The target is a bacterial DUF7716 domain-containing protein.

Target sequence: MLMMKSFNSINKLVDAFKEDLTIGEQICVYTKPNVDEFVLGQEYWIDDYPDIDDDDNEVFPSGVIGNHLVYLYSGQQFADVIGNVSEQKATATLSDYVAALNYYNQHDTFMDFSS

Starting antibody Fv, with heavy (HC) and light (LC) chains each numbered sequentially: VH: EVQLVESGGGLVQPGGSLRLSCAASGFSFGFYYMNWVRQAPGKGLEWVGEINKKYAGSTTHYAESVKGRFTISRDDSKNSLYLQMNSLKTEDTAVYYCARQNIRYLRALYYYNQLDPWGQGTTVTVSS VL: DIVMTQTPLSLSVTPGQPASISCKSSQSRGDRGGKIKPNWVLQKPGQSPQRLIYETSKRDSGVPDRFSGSGSGTDFTLKISRVEAEDVGVYYCMQVLDPVTFGQGTKLEIK

All the structures and binding effects here are computed predictions, and none has been measured.

The first candidate is HC R107G in CDR-H3, where the arginine lies against target E58 and forms a salt bridge with it. Predicted binding is about unchanged, so the starting design remains the reference, meaning the best design so far. The glycine backbone hydrogen-bonds to target Y71, HC I103 and Y105 reach target Y104, and HC Y105 bonds to target D80. These contacts may offset the missing salt bridge.

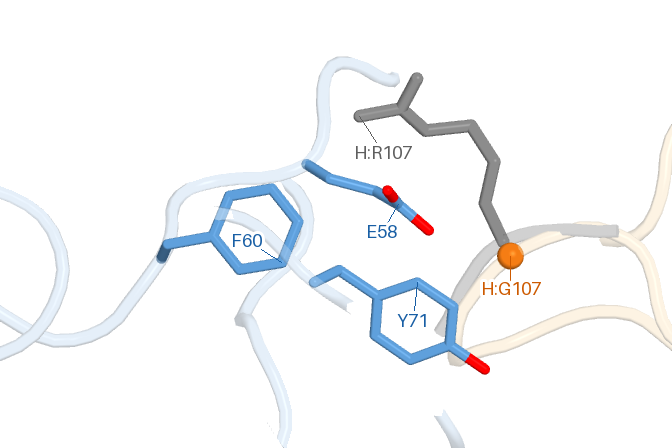
HC R107G beside target E58, F60 and Y71, with the old side chain in gray, the new residue in orange and the target in blue. In every panel, a dashed line is a polar contact in that particular model; the description keeps to bonds found in a majority of the models.

Next comes HC F31M/Y32P/Y55D/L109M. In CDR-H1, F31 rests on target D80, G83, N84, E87 and F110, the last of which also meets HC Y32. HC Y55 touches target L21 and A79 and bonds to D80, while HC L109 covers target P50, D51 and I52. The result is a large predicted loss. The complex cannot be modelled reliably, so the cause is uncertain, though proline may distort the loop and aspartate may repel target D80.

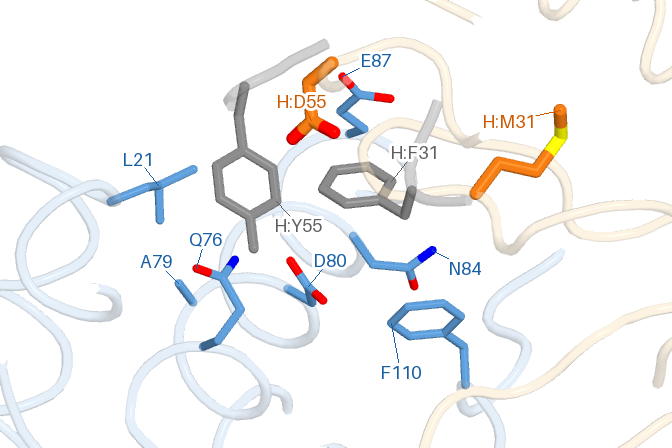
HC F31M and Y55D with target L21, Q76, A79, D80, N84, E87 and F110.

HC F31K alone replaces the ring lying along the target helix from D80 to E87. This candidate is predicted to bind far more weakly, again without a dependable pose. Nearby acidic residues are apparently not enough to make a long, charged side chain suit this spot.

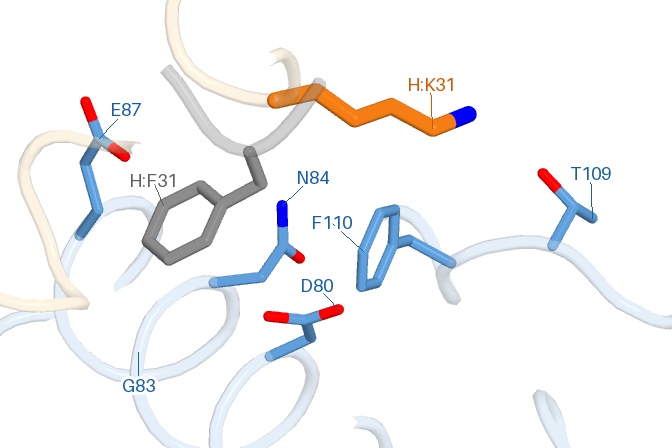
HC F31K with target D80, G83, N84, E87, T109 and F110.

In HC G30S/A56K/N102R/R107G, the old G30 and N102 have no lasting contacts, A56 grazes target E25, and R107 pairs with target E58. The combination comes out ahead in the prediction and becomes the reference. HC S30 hydrogen-bonds to target E87, HC K56 forms a salt bridge with target E25 and bonds to Q76, and HC R102 reaches the backbone of target D108. HC G107 again bonds to target Y71. Since R107G alone is neutral, the added polar contacts plausibly contribute, but no single mutation can take the credit.

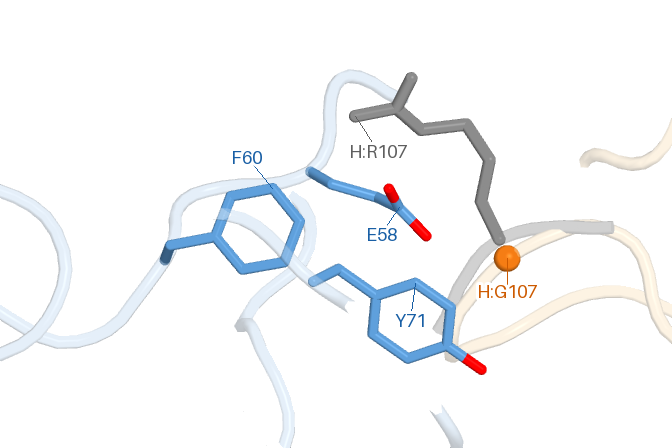
HC R107G, one of the combined mutations, with target E58, F60 and Y71.

HC Y55L changes the CDR-H2 tyrosine that sits against target L21 and hydrogen-bonds to D80. It falls far behind the reference in the prediction. Leucine only brushes target L21, and HC K56 loses its bond to target Q76. Hydrophobicity alone seems insufficient without tyrosine's reach and hydroxyl.

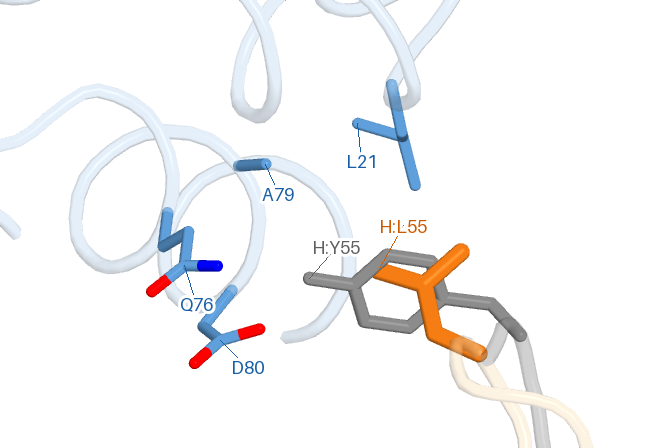
HC Y55L with target L21, Q76, A79 and D80.

LC V96A trims a CDR-L3 residue that has no consistent contact with the target. The candidate is predicted to bind more tightly and is carried forward. Alanine makes no stable contact either, so the interface does not explain the gain. An indirect effect on loop packing is possible.

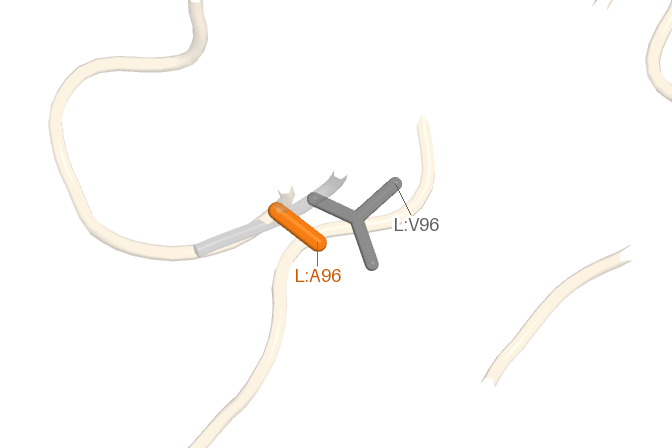
LC V96A, with no target residue near enough to draw.

HC Y55K replaces a tyrosine that, in this reference, touches target L21 and D80 and bonds to Q76 and D80. The prediction is a loss. Lysine forms a salt bridge with target D80, but the L21 packing disappears, as do the links from HC K56 to target E25 and from HC Y105 to target D80. Even with new CDR-H1 hydrogen bonds elsewhere, a charge pair seems a poor substitute for a ring that both packs and bonds.

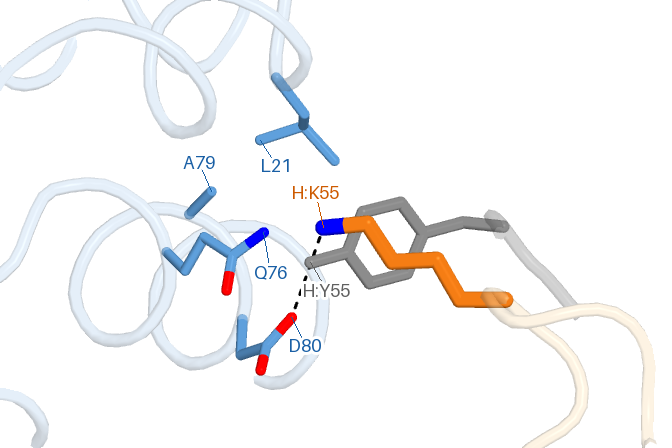
HC Y55K with target L21, Q76, A79 and D80.

HC Y32T/K56V/R104Y/L109T spans all the heavy-chain CDRs. Beforehand, Y32 contacts target T109 and F110, K56 engages target E25 and Q76, R104 pairs with target D108, and L109 lies on target P50, I52 and E58. Predicted binding is much weaker. HC T32 has no steady partner, HC V56 and Y104 merely skim the target, and HC T109 hydrogen-bonds to target E58 but lacks leucine's packing. Lost salt bridges and nonpolar contact probably both matter, though their shares cannot be separated.

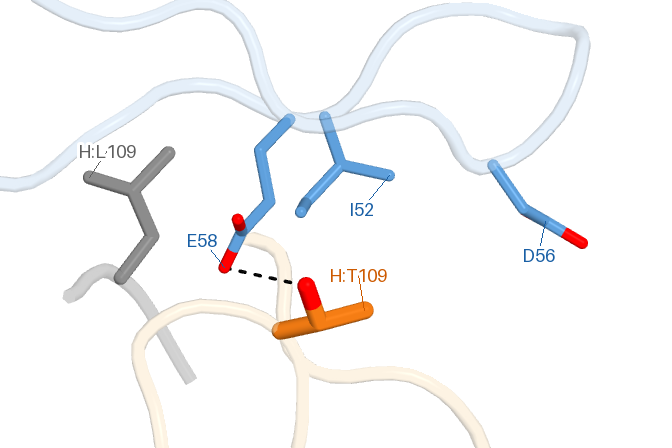
HC L109T with target I52, D56 and E58, the old binder overlaid on the new pose.

HC S30G/K56A/R102N/G107R restores the starting heavy chain while keeping LC A96. The outgoing residues contact target E87, E25 and Q76, T109, and Y71, respectively. This candidate comes out behind in the prediction. HC R107 regains its salt bridge to target E58, but the other restored residues make little or no contact. That supports the value of the earlier mutations as a group.

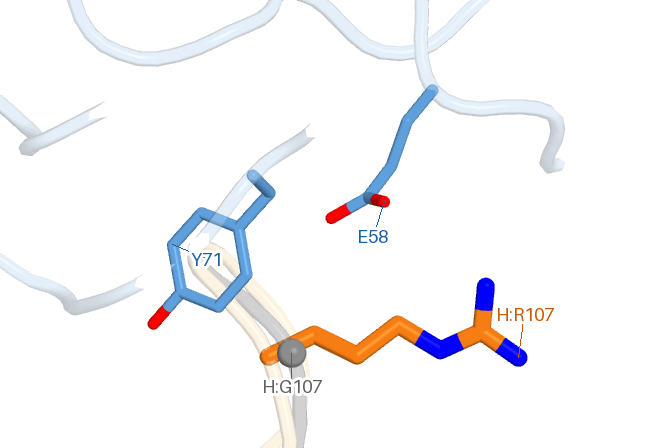
HC G107R with target E58 and Y71.

With HC Y111S, a CDR-H3 tyrosine that has no persistent target contact becomes small and polar. A predicted gain makes this the new reference. Serine does not engage the target either, so the contacts leave the reason open. Perhaps the loop settles more easily without the ring.

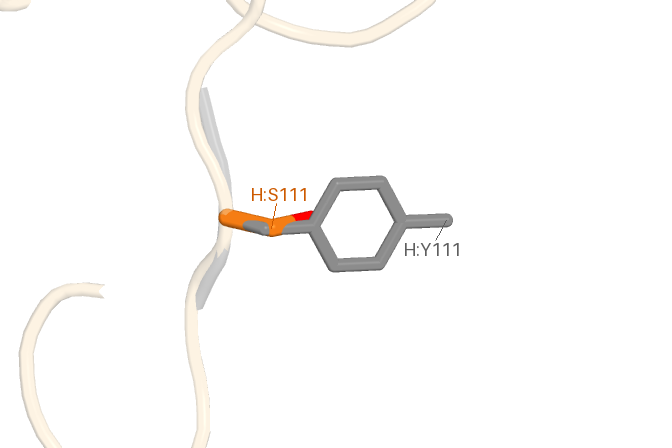
HC Y111S, with no target residue within drawing range.

HC F31T exchanges the ring now resting on target G83, N84, E87 and F110. It is predicted to bind more tightly and is kept. Threonine stays against target N84 and E87 and hydrogen-bonds to N84, while HC Y55 picks up target A79, although HC S28, Y32 and R102 each give up a hydrogen bond. Given the earlier lysine result, this helix face seems to accept a ring but prefer a short, neutral hydrogen-bonding group.

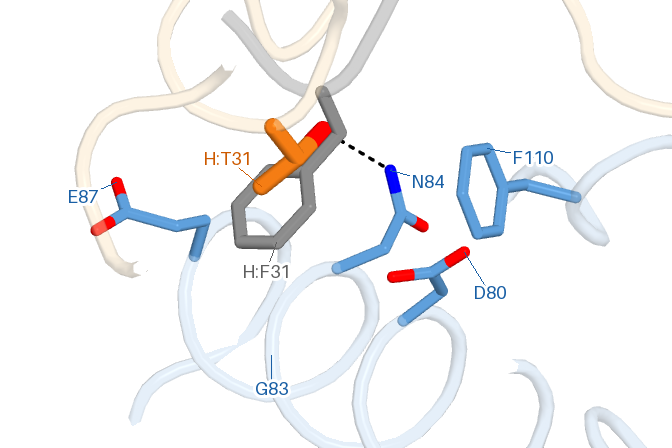
HC F31T with target D80, G83, N84, E87 and F110.

HC Q114W enlarges a CDR-H3 residue that only grazes target D108. The candidate trails the reference in the prediction. Tryptophan finds no stable contact, HC K56 loses its salt bridge to target E25, and LC R29 no longer packs against target D56. The bulk may shift the binding pose.

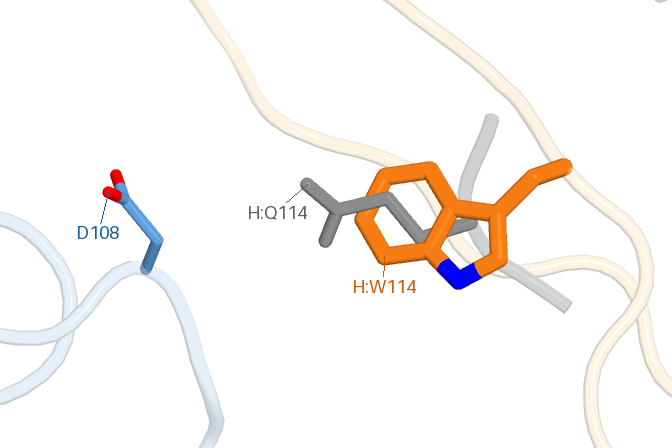
HC Q114W with target D108.

HC Y105W alters a tyrosine that nestles against target Q76, Q77 and Y104 and hydrogen-bonds to D80. The predicted loss is large. Tryptophan touches target S74, Q76 and Q77 but loses both the D80 bond and the Y104 contact, suggesting that the site depends on tyrosine's shape and hydroxyl.

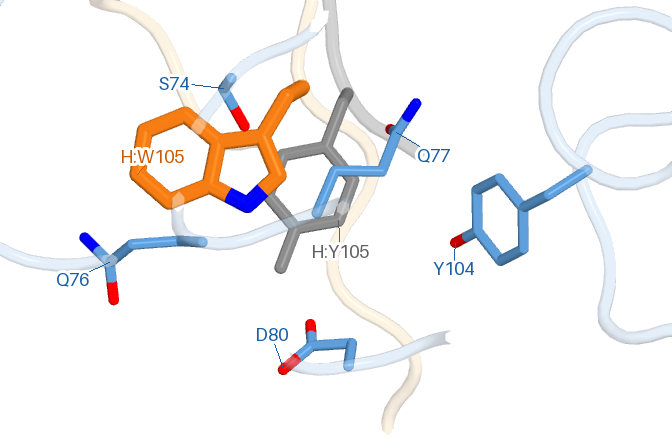
HC Y105W with target S74, Q76, Q77, D80 and Y104.

HC K56T shortens the lysine that pairs with target E25 and bonds to Q76. It is predicted to bind more weakly. Threonine holds neither partner, and extra contact between HC Y55 and target D80 does not compensate. Length and positive charge both likely count here.

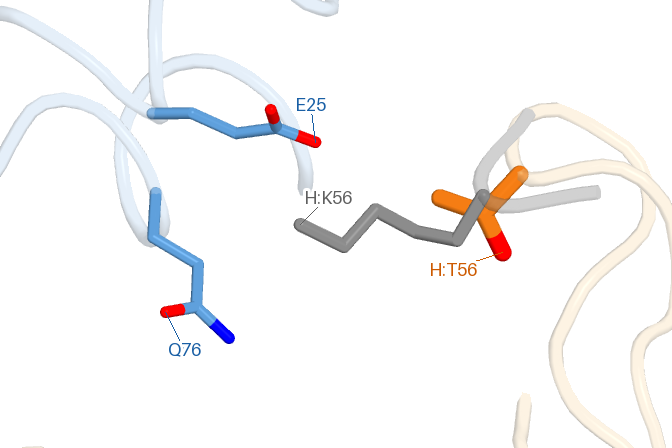
HC K56T with target E25 and Q76.

The best design overall carries HC G30S/F31T/A56K/N102R/R107G/Y111S and LC V96A. It comes out far ahead of the start in the prediction, with a confidently modelled interface.

Final sequence: VH: EVQLVESGGGLVQPGGSLRLSCAASGFSFSTYYMNWVRQAPGKGLEWVGEINKKYKGSTTHYAESVKGRFTISRDDSKNSLYLQMNSLKTEDTAVYYCARQRIRYLGALYSYNQLDPWGQGTTVTVSS VL: DIVMTQTPLSLSVTPGQPASISCKSSQSRGDRGGKIKPNWVLQKPGQSPQRLIYETSKRDSGVPDRFSGSGSGTDFTLKISRVEAEDVGVYYCMQALDPVTFGQGTKLEIK

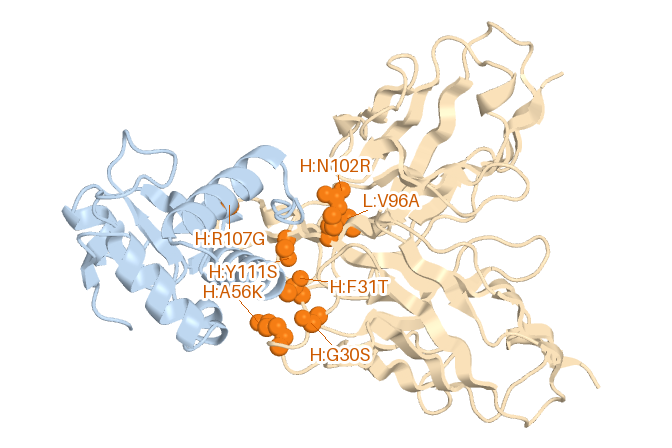
The whole final complex, with the target in pale blue, the binder in pale orange and the side chains that differ from the start as orange spheres.

Against this target, the predictions favor tyrosines at HC 55 and 105, each packing on the surface while hydrogen-bonding to target D80. Around them, they favor long basic side chains that reach acidic partners: HC K53 to target D80, HC K56 to target E25, HC R104 to target D108 and LC R29 to target D56. Of these, only K56 is tested on its own. HC 31 does best with a small, neutral threonine against target N84 and E87.

In CDR-H3, the favored design bonds R102 to target D108 and T109, bonds the G107 backbone to target Y71, and lays nonpolar A108 and L109 over the patch around target P50, though none of these is shown to help individually. Smaller residues at HC 111 and LC 96 are also preferred, without direct contact. The predictions argue against lysine at HC 31, leucine or lysine at HC 55, threonine at HC 56, and tryptophan at HC 105 or 114. Even on this acidic surface, positive charge appears useful only where it reaches a partner without displacing good packing.